Side chains at the interface of a minibinder and an MmcQ/YjbR family protein

A phenylalanine in an aspartate-rich loop marks this site on a bacterial MmcQ/YjbR family DNA-binding protein, the target of an 87-residue minibinder. Every structure and every effect on binding described here is predicted by computation, and none is measured.

Target sequence: MEKQTLIAHCLTYPNAVEDYPFADNDLTIMRHPSGGKWFACIMHLQGKLCINLKCDPVRSEFLRRTYKGVYPAWHMNKEHWNTVEVNSVPKGELFAMIAHSFELTAPKIPKAKPMRKTEK

Starting binder: MRLLTLEELRELWRRHGARAVARYARALASEHAGGGVSDEDLRERMSALVEVGIERGSEELLEFLFSIAKVDPVARRIAKEEYLRPR

Backbone model:
């Protein structure tokens, strides 16, 4: 899979924004809008196309045992992020991991403070 | 402005967290923009700041450092080199 195809897939998520902190395309950050959280970081590491994705710790342990190309993120919180060598996992699994990261990083809709007005 | 070493930045993180380190980075960038910090000093301190962000896995700090990189070409070059360096 080519990098531009991967970015295009990430942009299909609701309101996803691409960001280029170094003014070139050596690092692409996929994030939620309005200063929202990162859900993917796309770069080449040692010549391999990689994506960093947030993941539940239990699912991370499973993925790391299952795929050689999934390991604790080099550049992110290792308890919650993996580096994924893009071409080392089935495309369906890769897209599932991206969706999971997008959901985990989505802005939470603030609930009204649970201060219901009870007559007191 | 006091220029903190890598070890001092690690201690600042340990005691006061990402926001304290980000405030230091903000001051450093401001002094550089005003000519109070040389390119070489900024290079060394940005390298240390990125290292702290990576070793702590701090999205908050890294996002802040990248915001500096967007507007300061010296900071940009070093942040990119340090962040993408093989580890």

That phenylalanine is the target's F22, and binder helices 4 and 5 both rest against it. Helix 4 also meets target W38, while helices 3 and 5 reach target H75. Each trial mutates the best design so far, called the reference, and its mutations are kept only if the modelled interface improves.

1. What happens with S67Q in helix 4 and L84M in helix 5? The modelled interface improves, and both mutations enter the reference. Leucine lies against target M43; methionine keeps that contact, reaches target L27 and makes a backbone hydrogen bond to target H75. Binder E63 also gains a salt bridge to target R31. The flexible methionine may fit better, but S67Q could contribute too, although neither residue at 67 has a lasting target contact.

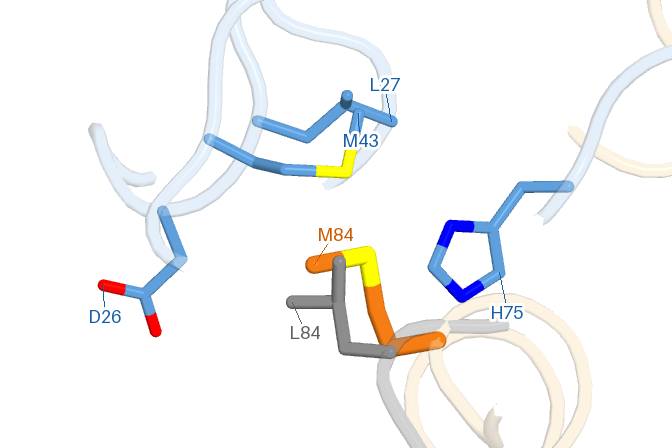
L84M with the old side chain in gray, the new in orange, and target D26, L27, M43 and H75 in blue. Dashes in these pictures mark polar contacts in a single prediction; the text goes by what most predictions agree on, which may be fewer bonds.

2. How do two tyrosines fare, I54Y in helix 3 and E63Y in helix 4? Together they make the modelled interface deteriorate. Binder Y54 still touches target H75, but loses isoleucine's contact with target M76 and its backbone hydrogen bond to target N77. Binder Y63 lies against target K37 and W38 while giving up the salt bridge to R31. The added packing probably cannot repay these losses.

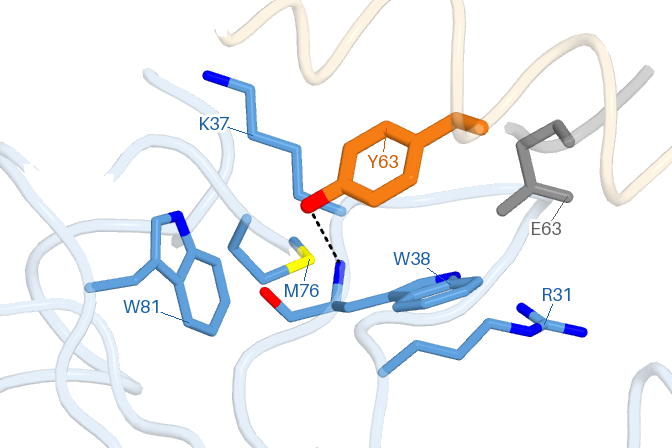
E63Y beside target R31, K37 and W38.

3. What does P86L do in the binder's terminal loop? The modelled interface deteriorates sharply. Proline rests on target W74, whereas the leucine variant cannot be placed reliably on the target. Proline's ring restricts the backbone, so it may hold the tail in a shape that leucine does not.

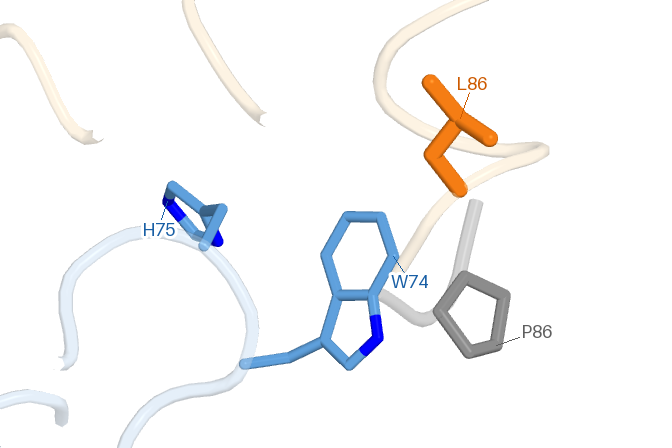
P86L near target W74 and H75.

4. Suppose F66Y adds a hydroxyl to helix 4: what follows? The modelled interface deteriorates. Phenylalanine nestles among target P21, F22 and W38. Tyrosine keeps P21 and forms a hydrogen bond to target D19, but leaves both aromatic neighbours. Satisfying the hydroxyl seems to draw the ring out of its nonpolar seat.

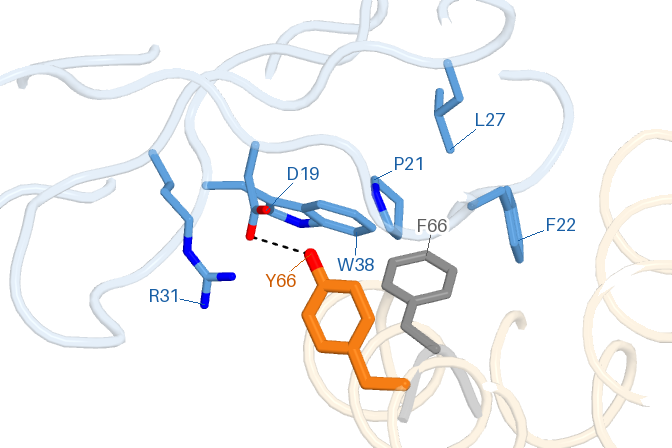
F66Y among target D19, P21, F22 and W38.

5. What about E59L and L62P, both in helix 4? The result is a large deterioration of the modelled interface. Both positions still touch target W38, and the new leucine adds target W81, though binder E63 stops packing against W38. These modest shifts explain little. Proline lacks the backbone NH that a helix uses for hydrogen bonding, so distortion is plausible, but its effect is not isolated.

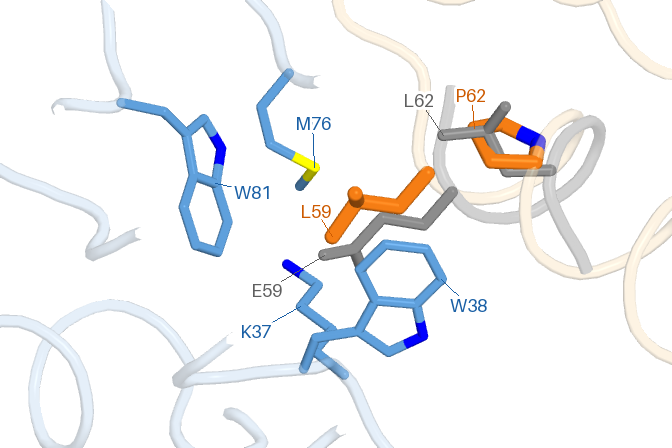
E59L and L62P near target K37, W38, M76 and W81.

6. How does the design respond to R76Q and A79I in helix 5? Its modelled interface deteriorates. Isoleucine turns alanine's glancing contact with target F22 into real packing. Glutamine keeps F22 but trades arginine's packing against target A23 for a hydrogen bond to that residue's backbone. Meanwhile binder Y83 loses F22, and binder R85 its backbone bond to target H75, suggesting that a local gain displaces neighbours.

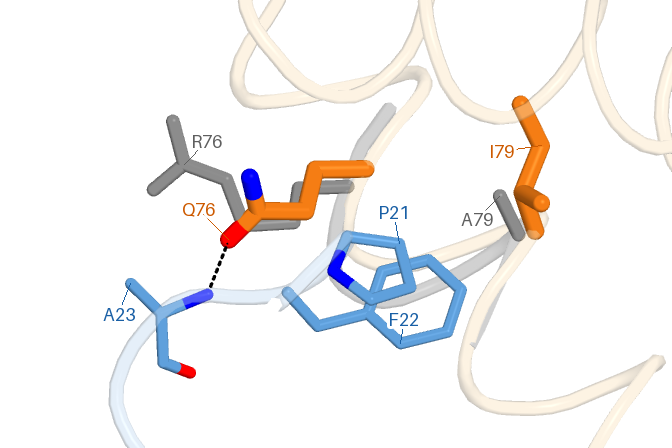
R76Q and A79I beside target P21, F22 and A23.

7. What if helix 4 gains one ring and sheds another, through L62F and F64A? The modelled interface improves, making this the reference. Like leucine, binder F62 lies against target W38, perhaps offering the indole a broader face. Position 64 has no persistent target contact before or after, though it may matter indirectly. Binder G57 also gains a hydrogen bond between its backbone and that of target N77, while binder R85 loses its bond to target H75.

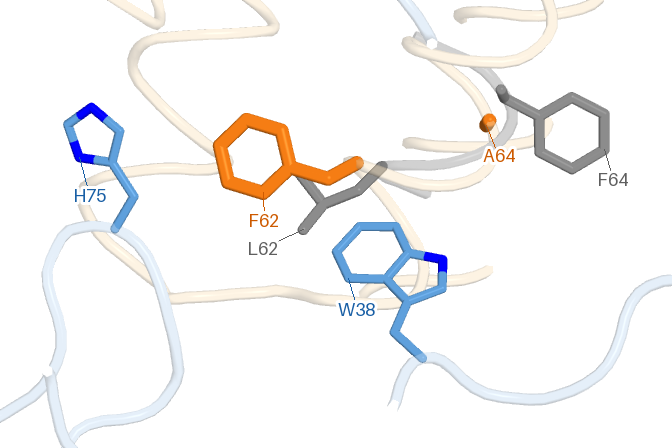
L62F and F64A with target W38 and H75.

8. What comes of G53F in helix 3? The modelled interface deteriorates greatly. Phenylalanine only grazes target H75, just as glycine does. Elsewhere, binder G57 loses its bond to target N77, binder Y83 leaves target W74, and binder M84 exchanges target F22 for M43. The bulk apparently shifts the binder without earning a useful contact of its own.

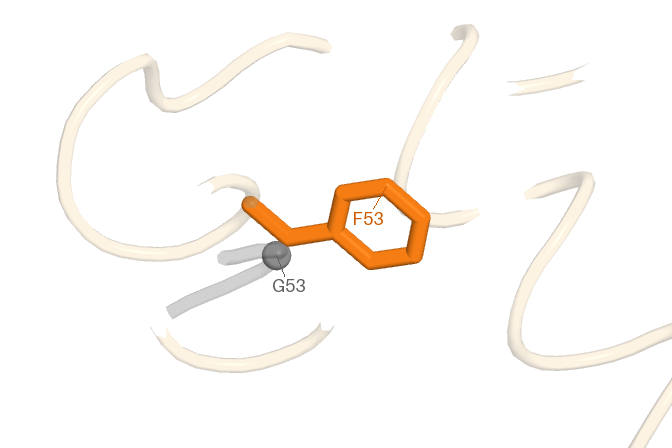
G53F, with no target residue near enough to draw.

9. Where do K80M and M84R lead, moving a positive charge along helix 5? They bring a steep deterioration in the modelled interface. Lysine forms salt bridges with target D24 and D26 while touching F22; methionine retains only F22. At binder position 84, packing against target F22 and D26 gives way to arginine's faint contact with D26 and H75. The relocated charge seems unable to replace those bridges.

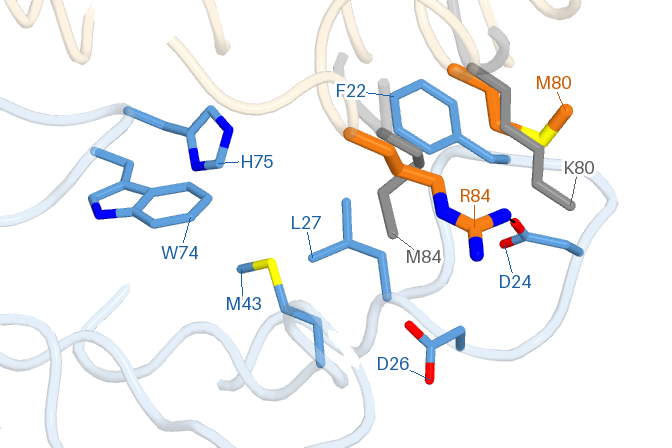
K80M and M84R near target F22, D24, D26 and H75.

10. And if the same positions take K80L and M84Y? The modelled interface deteriorates. Leucine touches target F22 but cannot pair with the aspartates. Tyrosine leaves methionine's partners to lie against target W74 and form a hydrogen bond to target N25, which may soften the loss. Both trials at this pair remove the lysine's salt bridges, a likely shared cause.

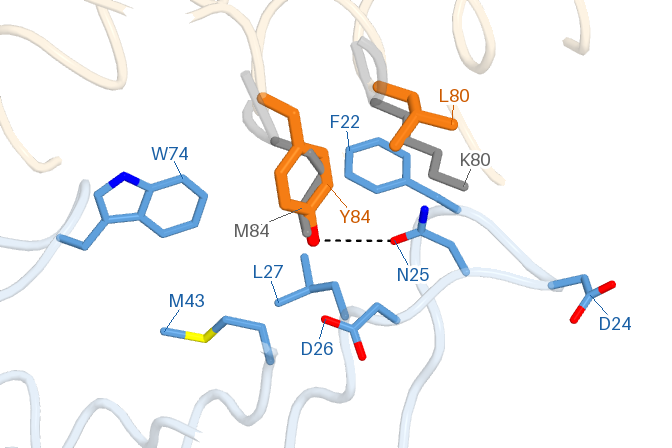
K80L and M84Y near target F22, D24, N25, D26 and W74.

11. What is the effect of G57I, in the loop before helix 4, combined with E63M? The modelled interface deteriorates severely, and no dependable arrangement of the complex emerges. In the reference, glycine bonds to the backbone of target N77, and glutamate engages target R31 and W38. Branched isoleucine may resist the loop's shape, and methionine cannot form a salt bridge, so either could be responsible.

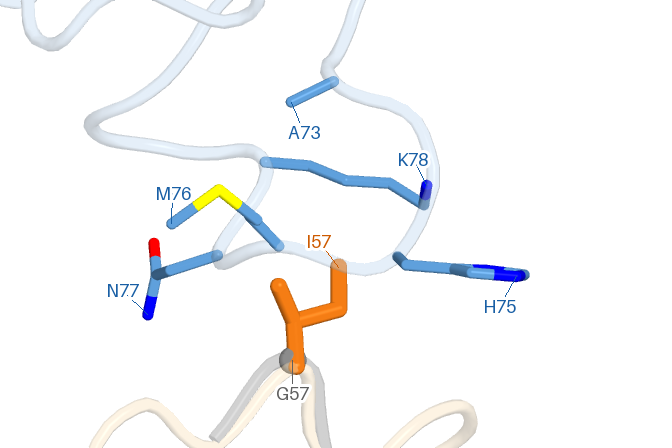
G57I, laid onto the reference pose, near target H75, M76, N77 and K78.

12. How does G57Y fare alongside F62M? Here the modelled interface deteriorates. Tyrosine spreads along target H75, M76, N77 and K78, but glycine's backbone bond to N77 disappears. Methionine merely brushes target W38, where phenylalanine packs properly. The wider contact on one loop apparently falls short of offsetting the two losses.

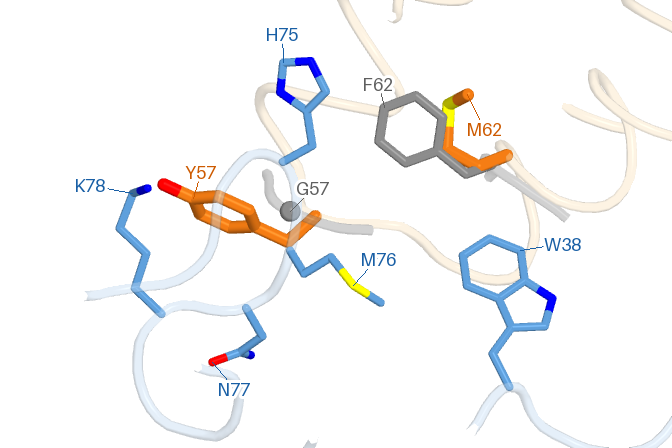
G57Y and F62M with target W38, H75, M76, N77 and K78.

13. What happens when I54H and F66E make two positions polar? A large deterioration of the modelled interface follows, leaving the binder's placement uncertain. In the reference, isoleucine touches target H75, and phenylalanine sits among target P21, F22, L27, I29 and W38. Burying a carboxylate in that nonpolar patch is probably costly, although the histidine may add to the damage.

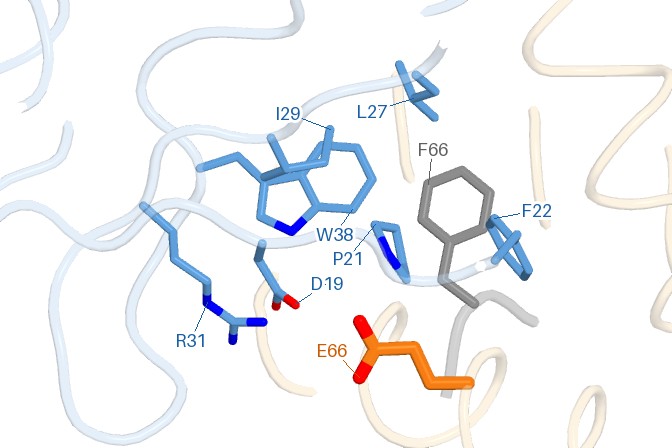
F66E among target P21, F22, L27, I29 and W38.

14. What does Y83T change in helix 5? The modelled interface deteriorates markedly. Tyrosine spans target F22, L27, W74 and H75, whereas threonine packs only against F22. The backbone hydrogen bond to H75 survives, so the loss most likely reflects the missing ring, which reaches across both target loops.

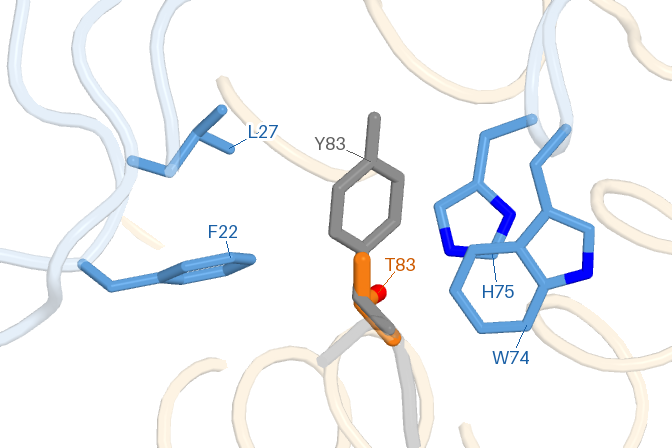
Y83T with target F22, L27, W74 and H75.

15. What of I54K paired with E63L? The modelled interface deteriorates by a wide margin. Lysine touches target H75 as isoleucine does. Leucine rests against target W38, but forfeits glutamate's hydrogen bond to that residue and its salt bridge to target R31. Every replacement of binder E63 so far accompanies a setback, which suggests that these polar contacts matter, though a second mutation is always present.

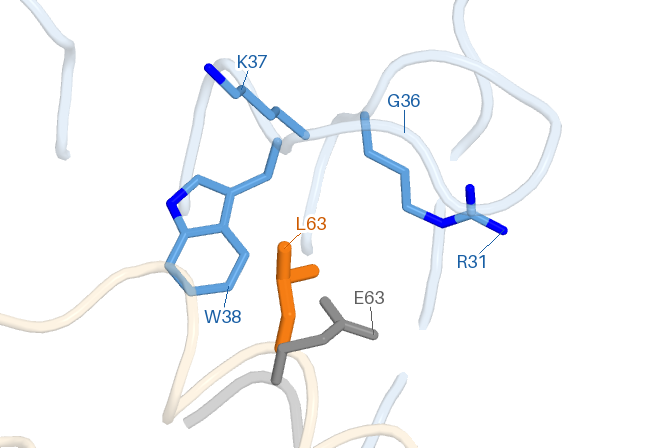
E63L beside target R31, G36, K37 and W38.

16. How do E59Q and F62L play out in helix 4? With this pair the modelled interface deteriorates. Glutamine leaves glutamate's partner, target M76, for target K37 and W38, bonding to the latter's backbone. Leucine still touches W38, without an aromatic face. Binder G57 loses its bond to target N77, and binder E63 comes close to the similarly charged target D19, so a less favorable seating may be the cause.

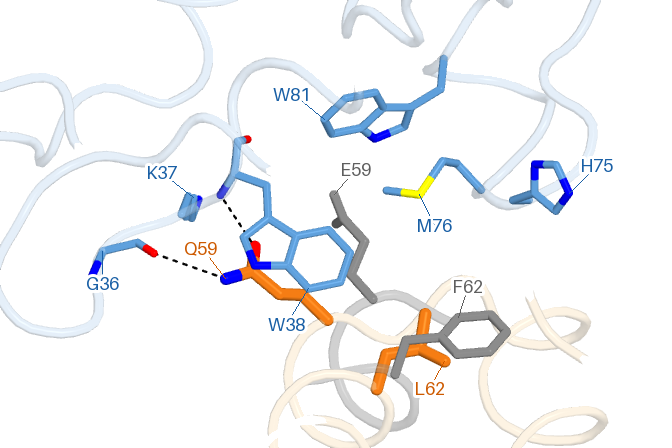
E59Q and F62L near target K37, W38 and M76.

17. What does S30R do in helix 2? The modelled interface improves, and the mutation joins the reference. Neither serine nor arginine keeps up any contact with the target, so the contacts do not explain the gain. Arginine's greater preference for helices is one possible reason.

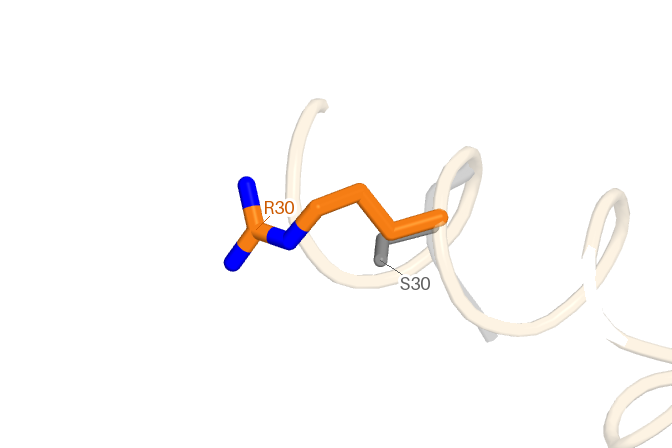
S30R, with no target residue within drawing range.

The best design overall is that of trial 17, which carries S30R, L62F, F64A, S67Q and L84M. Its modelled interface is greatly improved over the start and is predicted with confidence.

Final binder: MRLLTLEELRELWRRHGARAVARYARALAREHAGGGVSDEDLRERMSALVEVGIERGSEELFEALFQIAKVDPVARRIAKEEYMRPR

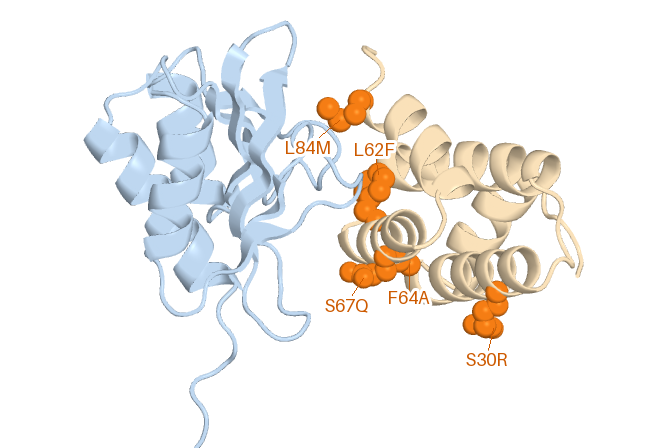
The final complex, with the target in pale blue, the binder in pale orange and side chains that differ from the start as orange spheres.

What, then, does this target want? The predictions favor an aromatic core on the binder: F66 in the nonpolar patch around target F22, Y83 reaching from there to target W74 and H75, and probably F62 against target W38. Around it they favor matched charges, with binder K80 facing target D24 and D26 and binder E63 facing target R31, although that evidence comes from paired mutations. The favored binder also has a flexible methionine at 84, a glycine at 57 bonding to the backbone of target N77, and a proline at 86.

The predictions argue against a hydroxyl or charge at binder position 66, a small side chain at 83, a bulky ring at 53 and, probably, proline within helix 4. They also tend to disfavor extra packing when it costs an existing salt bridge or the backbone bond to target N77.